Changing a minibinder against the putative N-acetyltransferase YjcF

The target, YjcF from Lentilactobacillus, has the sequence: MKLIVESSKPARAAAAYIRMSVFVLERGIAFTDEFDDKDSDSMVYAVLFDGKLPAATCRFETYDKHTLKIGRVATLKESRGHGYGRKVVSALEEKAKKMGFTHSLIHSEMDAINFYKRLGYEITSDVFYEDGVPCVVVEKDL

The starting binder, 79 residues long, has the sequence: SKFKKLIKKIKKKIKKVGSKENKEAKKFFMKFLDELEEDDDDDDDDLLEVVLQFLEERMLAFLRKNEKKRKKKKKKKKK

Predicted structure:
């Protein structure tokens, strides 16, 4: 198993592969909604490789100078059930800690709330809609 | 370099997929591939080459899926 947390070309391409597979092809999200201007050559992605297969990813967003925002959490359908989503989220948390971040925030879809609760996150908002999808904010001290 | 030749091959395949519905996606994929091709400092990474083959297949799958959706709407016949 290989896990990288980088803005390198392999990380960027692997994150795109996983998000194409999961959000665009599997879930039918419009590709112009999925890929946005935050996906620059300086964006940091966590990517877990199962052998050569890019299997899971998430994106390091900056909410403010002390708060990591984790976005675009995805695991390939065929790679689910192995804790890979947890591993990529934890990897971003550890990267953020080393950079001096003290807080982490996620806009969680309703069906993912329990996943983040098991990682120590708590709900801190009412339900709100993001592109027609009901979400809550979940937060955690790092 | 081997990496730049792979990028050119992928771009040619993407250009050949027709359909006006694919105009925005093809533009995005071309821009993304251009950005990966820029600055050849670390272009010898075997990991990137393997990942590009996975990405190529997903890009083409998306473009072909869009063509099939268009054909279904035009026929008015559904199961």
């Amino acid at each position: 198993m290989k896990l990288i947390v980088e803005s390198s070309k392999p990380a960027r391409a692997a994150a795109a592969y996983i998000r194409m597979s999961v959000f665009v092809l599997e879930r039918g999200i419009a590709f112009t909604d999925e890929f946005d201007d935050k996906d620059s050559d300086s964006m940091v992605y966590a990517v877990l490789f199962d052998g050569k297969l890019p299997a899971a990813t998430c994106r390091f967003e900056t909410y403010d100078k002390h708060t990591l925002k984790i976005g675009r959490v995805a695991t390939l359908k065929e790679s689910r059930g192995h804790g890979y989503g947890r591993k990529v989220v934890s990897a971003l948390e550890e990267k953020a800690k080393k950079m001096g971040f003290t807080h982490s925030l996620i806009h969680s879809e309703m069906d993912a709330i329990n996943f983040y609760k098991r990682l120590g996150y708590e709900i801190t908002s009412d339900v709100f809609y993001e592109d027609g999808v009901p979400c809550v904010v979940v937060e955690k001290d790092l | 370099s081997k990496f730049k030749k792979l990028i050119k091959k992928i771009k040619k395949k993407i250009k050949k997929v027709g359909s006006k519905e694919n105009k925005e996606a093809k533009k995005f994929f071309m821009k993304f591939l251009d950005e990966l091709e820029e600055d050849d400092d670390d272009d010898d990474d075997d990991l990137l080459e393997v990942v590009l083959q996975f990405l190529e297949e997903r890009m083409l799958a998306f473009l072909r899926k869009n063509e099939k959706k268009r054909k279904k709407k035009k026929k008015k016949k559904k199961k």

The site on the target runs along a helical stretch from K9 to L25 and takes in nearby F31 and F35, plus F49, K52, L53 and P54 from a neighboring region of strands and loop. The binder faces it mainly with its second and third helices and the loop between them. All structures and outcomes here are computed, and none comes from an experiment. Each mutant is made from the best design so far and compared with it.

1. What follows from A to L at position 25 in helix 2, with D to M at 45 and L to W at 48 in helix 3? Predicted affinity falls sharply, and the starting design stays. L25 of the binder leans more on target F31, M45 loses a faint touch on target P10, and W48 adds target A13 to its contacts with K9 and P10. Binder F32 and L55 both lose A13, so the bulky tryptophan may displace them, though no substitution is isolated.

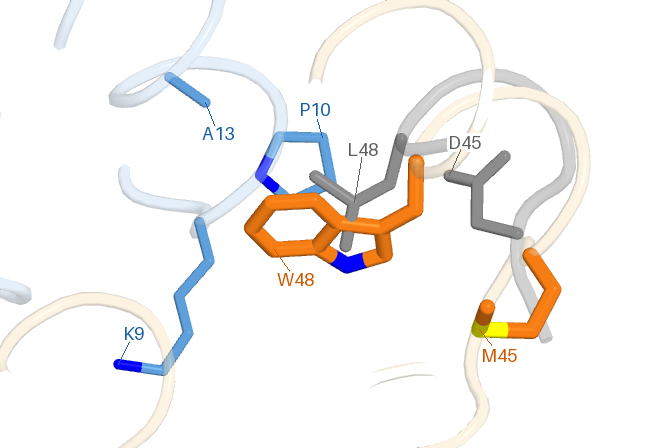
Position 48 (L to W) and position 45 (D to M) near target K9, P10 and A13, with old side chains gray, new ones orange and target residues blue. Here and below, any dashes link polar atoms that lie close in one sampled model; the discussion ignores those that don't recur across predictions.

2. How does F to I at position 62, in helix 3, fare? Predicted affinity rises, and this becomes the best design so far. Isoleucine keeps the ring's contacts with target M20, V24 and L25 but gives up F31. Binder L36, F54 and L55 gain target A13, K52 and M20, respectively. A smaller hydrophobic side chain may let the helix settle better against this nonpolar patch.

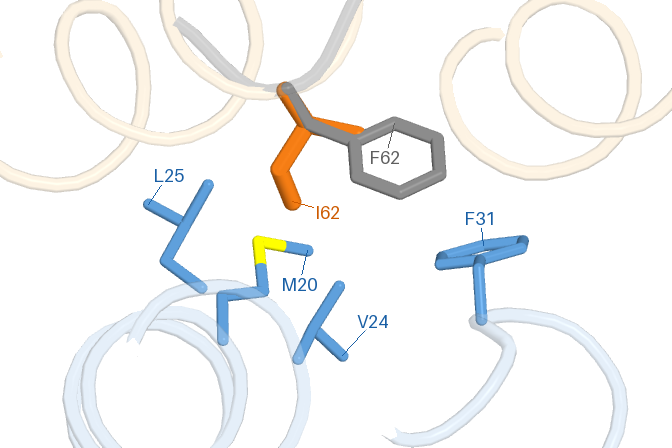
F to I at position 62, with target M20, V24, L25 and F31.

3. What about D to E at position 46, V to Q at 51 and K to I at 65, all in helix 3? Predicted affinity is lower, so none is kept. Neither acid at 46 holds on to the target. Q51 trades target A13 for P54 and a hydrogen bond to the K52 backbone, while I65 cannot make lysine's hydrogen bond to the backbone of target L25. Binder F32 and L36 also lose A13, and L55 loses target Y17. The cause cannot be assigned to one substitution.

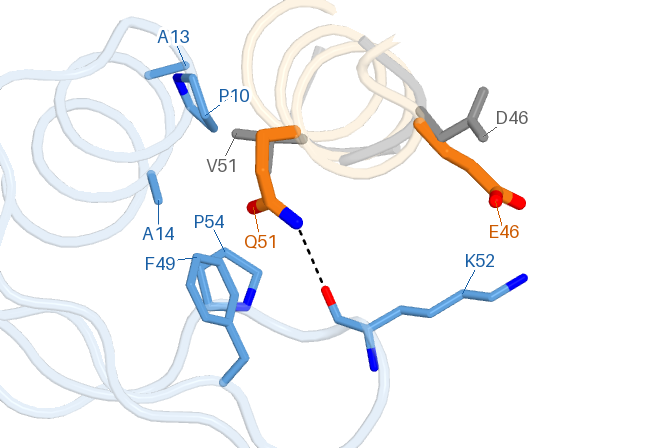
Position 51 (V to Q) and position 46 (D to E), with target P10, A13, A14, F49, K52 and P54.

4. What does D to N at position 43, in the loop between helices 2 and 3, do? Predicted affinity falls, and aspartate stays. D43 lies against target S8, K9 and P10 and hydrogen-bonds to the K9 backbone, whereas asparagine makes no lasting contact. The two are similar in shape, so the negative charge probably helps hold the loop beside the lysine.

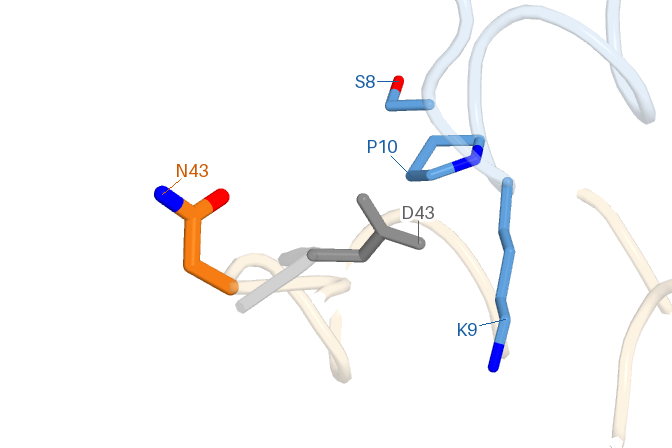
D to N at position 43, with target S8, K9 and P10.

5. Does A to E at position 61, in helix 3, matter? Predicted affinity holds steady, and alanine remains. Glutamate rests against target L25, which alanine only grazes, but a nonpolar leucine offers its charge no partner.

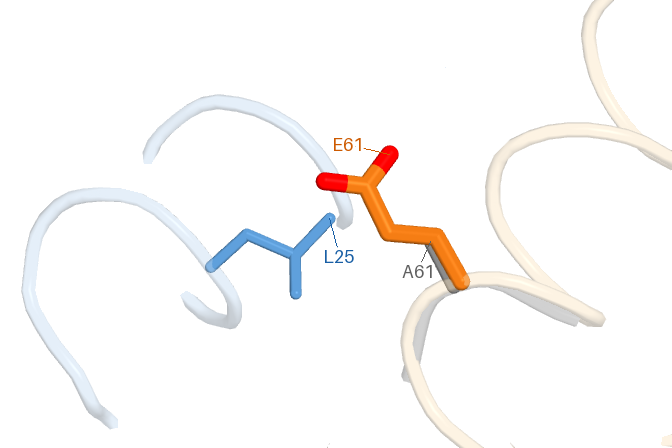
A to E at position 61, with target L25.

6. What happens with F to L at position 54, in helix 3? Predicted affinity is lower, so phenylalanine is retained. Its ring spans target Y17, K52, L53 and P54, while leucine reaches only Y17 and P54. The salt bridge from binder E35 to target R12 also goes. This broad surface appears to suit a wide, flat side chain.

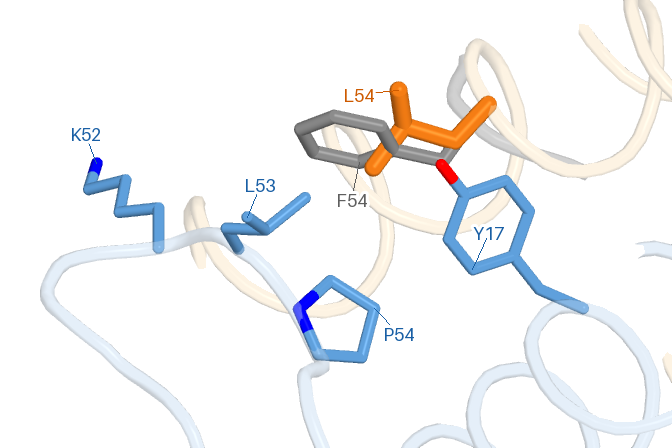
F to L at position 54, with target Y17, K52, L53 and P54.

7. And G to K at position 18, in the loop after helix 1? Predicted affinity is essentially unchanged, and glycine stays. Neither residue engages the target, so the added charge has nothing there to act on.

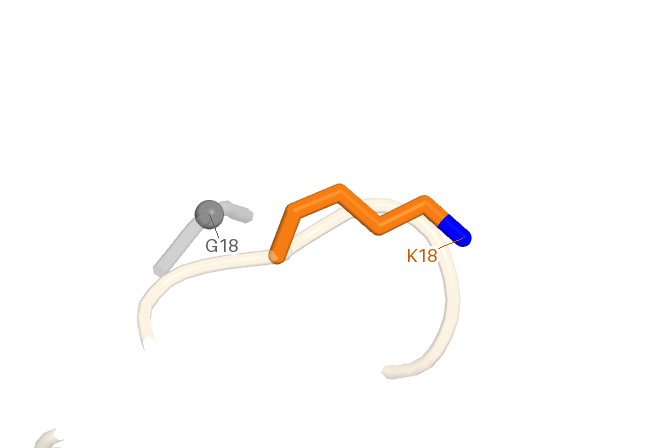
G to K at position 18, with no target residue near enough to draw.

8. What comes of S to P at position 1 at the chain's start, F to W at 3 in helix 1, and F to W at 28 in helix 2? Predicted affinity rises, and all three are carried forward. Position 1 stays clear of the target, W3 newly reaches target K9, and W28 lies against target F31 and F35 as phenylalanine did. Binder D39 gains a salt bridge to K9, and binder F32 and L36 gain target R12, although E35 loses its salt bridge to R12 and other contacts slip. Larger rings may cover the site better, but the credit belongs to the set.

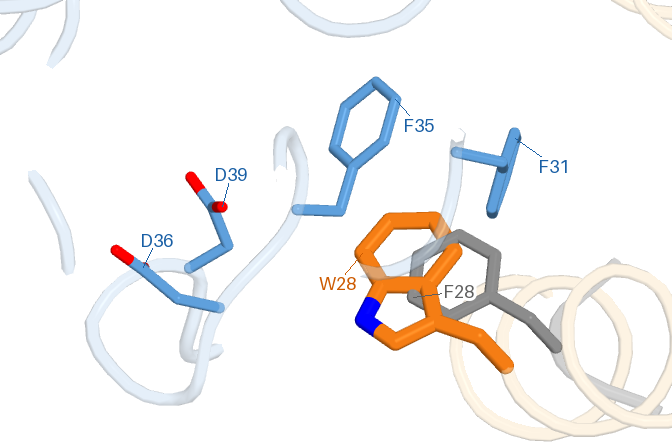
F to W at position 28, with target F31, F35, D36 and D39.

9. How does V to Q at position 51, in helix 3, fare alone? Predicted affinity stays about level, so valine is kept. Glutamine holds target A14, F49 and P54, loses A13 and hydrogen-bonds to the K52 backbone. The new bond may offset the lost nonpolar contact. This hints that Q51 alone does not explain mutant 3, though the surrounding design now differs.

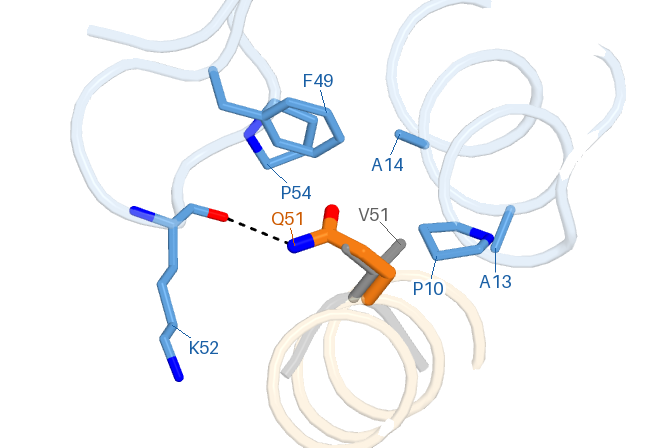
V to Q at position 51, with target P10, A13, A14, F49, K52 and P54.

10. What follows from D to A at loop position 44, with R to K at 58 and I to K at 62 in helix 3? Predicted affinity falls steeply, and the mutant is set aside. A44 loses the salt bridge to target K2. R58 hydrogen-bonds to target Y17 and S21 and lies against M20 and L25, but lysine only brushes Y17. K62 keeps just L25 of the patch formed by target M20, V24, L25 and F31, and binder D39 lets go of target K9. Losing arginine's bonds and placing a charge on a nonpolar patch could both contribute.

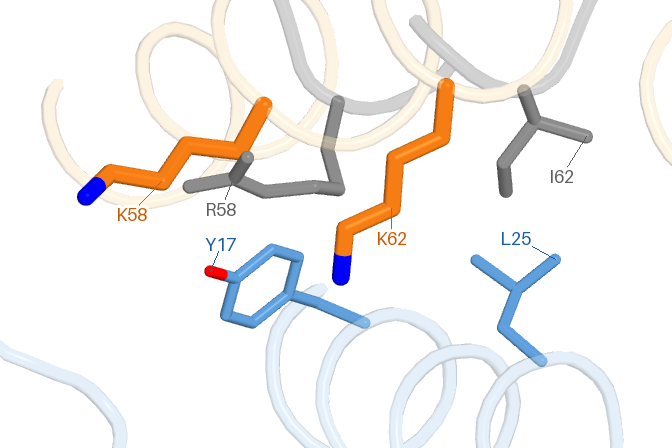
Position 58 (R to K) and position 62 (I to K), with target Y17 and L25 and the old binder laid onto the new pose.

11. What about D to S at loop position 41, with A to E at 61 and I to V at 62 in helix 3? Predicted affinity hardly moves, and none is adopted. S41 preserves the hydrogen bond from its backbone to target K9, and E61 again meets target L25. V62 keeps target V24 and L25 but falls short of M20 and F31. A shorter nonpolar side chain seems tolerable, at least in this combination.

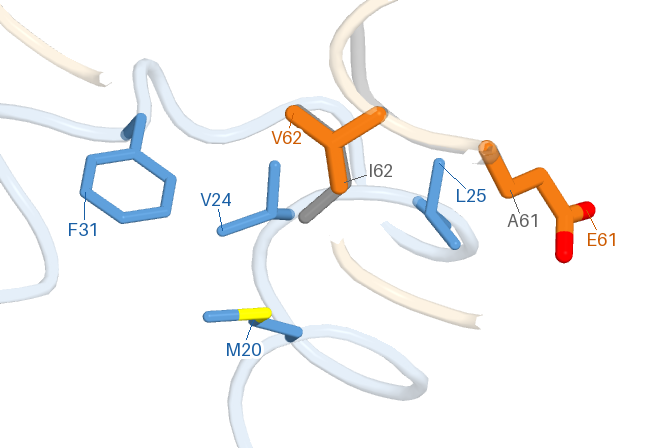
Position 62 (I to V) and position 61 (A to E), with target M20, V24, L25 and F31.

12. What do A to Q at position 25 and E to D at 35 in helix 2, with A to D at 61 in helix 3, produce? Predicted affinity is much the same, and the best design so far stands. Q25 touches target F31 as alanine does, while positions 35 and 61 still only skim target R12 and L25, respectively. These positions seem peripheral enough to accept polar side chains.

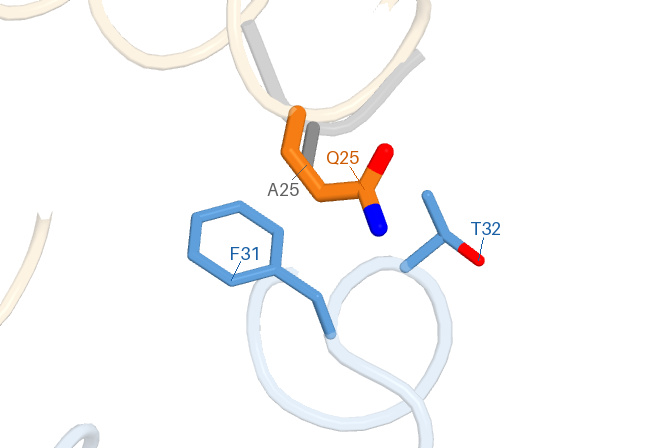
A to Q at position 25, with target F31 and T32.

13. How do E to K at position 24 and A to L at 25 in helix 2, with R to Y at 58 in helix 3, fare? Predicted affinity is far lower, and all three are dropped. K24 loses a faint contact with target T32, and binder L25 still meets target F31. Y58 lies against target Y17, S21 and L25 but lacks arginine's hydrogen bonds and its M20 contact. Binder F32 also loses target R12 and A13. Replacing R58 is a plausible cause, as in mutant 10, but leucine at 25 also appears in mutant 1 and remains a suspect.

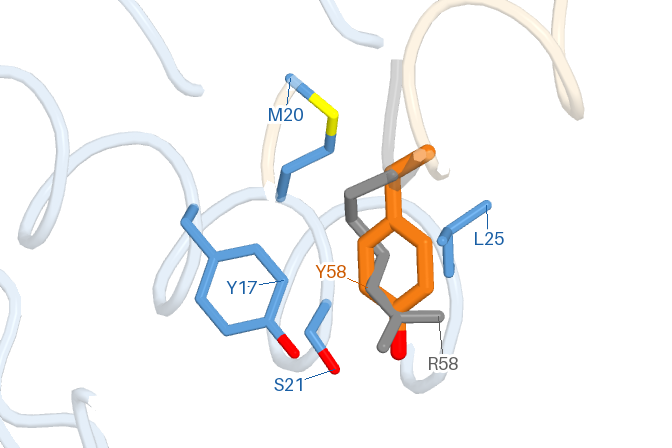
R to Y at position 58, with target Y17, M20, S21 and L25.

14. What does D to S at loop position 41 do alone? Predicted affinity shows no real change, so aspartate stays. The hydrogen bond to target K9 comes from the binder's backbone and survives, which probably explains why this charge is dispensable where that of D43 is not.

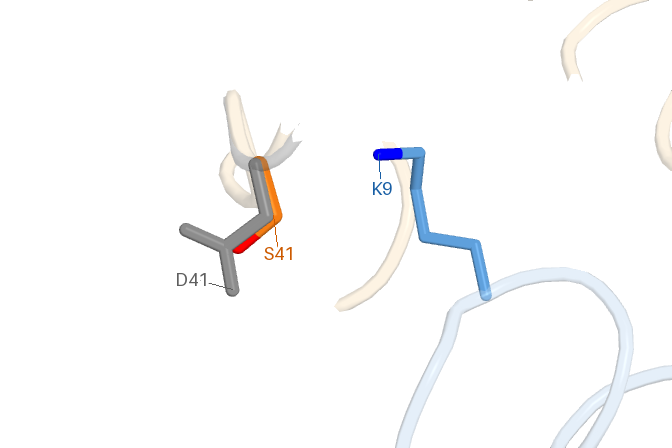
D to S at position 41, with target K9.

15. What happens with F to A at position 32, in helix 2? Predicted affinity falls, and phenylalanine is kept. The ring covers target R12, A13 and A16, none of which alanine reaches. Binder W3 also loses target K9, and binder D39 loses its salt bridge to it. The target's small alanines likely leave room that a large side chain must fill.

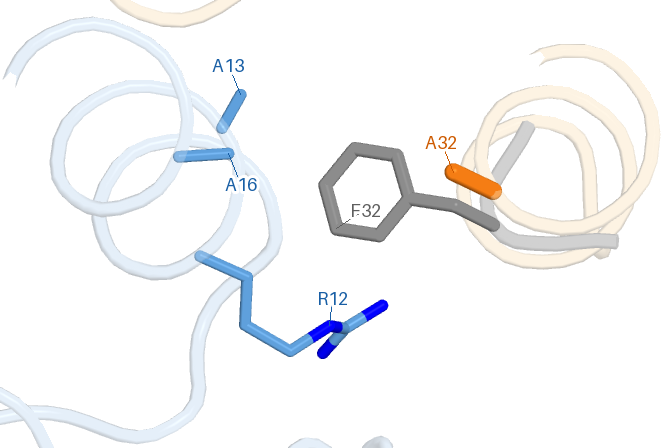
F to A at position 32, with target R12, A13 and A16.

16. Does K to L at position 65, in helix 3, make a difference? Predicted affinity is about equal, and lysine remains. Leucine loses the hydrogen bond to the backbone of target L25 and only grazes that residue. At the edge of the site, where water can take its place, this bond may be worth little.

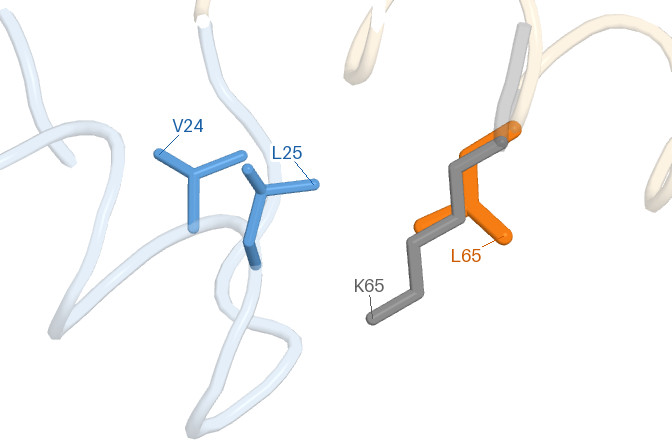
K to L at position 65, with target V24 and L25.

The best design overall is mutant 8, which carries P1, W3, W28 and I62. Its predicted affinity is higher than that of the starting binder, and its interface is modelled with confidence. Its sequence is: PKWKKLIKKIKKKIKKVGSKENKEAKKWFMKFLDELEEDDDDDDDDLLEVVLQFLEERMLAILRKNEKKRKKKKKKKKK

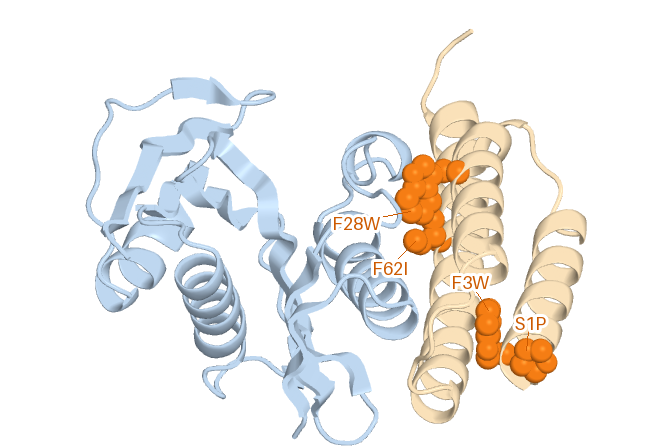
The whole final complex, with the target pale blue, the binder pale orange and the side chains that differ from the start as orange spheres.

The predictions favor a binder with nonpolar side chains along the target's helix: aromatic rings at binder positions 32 and 54, and isoleucine over phenylalanine at 62, facing target M20, V24 and L25. Binder L47, L48, V51 and L55 fill out this surface, although 51 also accepts glutamine. Tryptophans at 3 and 28 are favored only as part of a set.

Among polar residues, the predictions favor aspartate at binder position 43, beside target K9, and probably arginine at 58, bonding to target Y17 and S21. Binder positions 18, 41, 61 and 65 tolerate the single substitutions tried. The changes to avoid are shrinking 32 or 54 and removing the charge at 43. Replacing R58, or placing lysine at 62, tryptophan at 48 or leucine at 25, also looks risky, though each is tested only alongside other substitutions.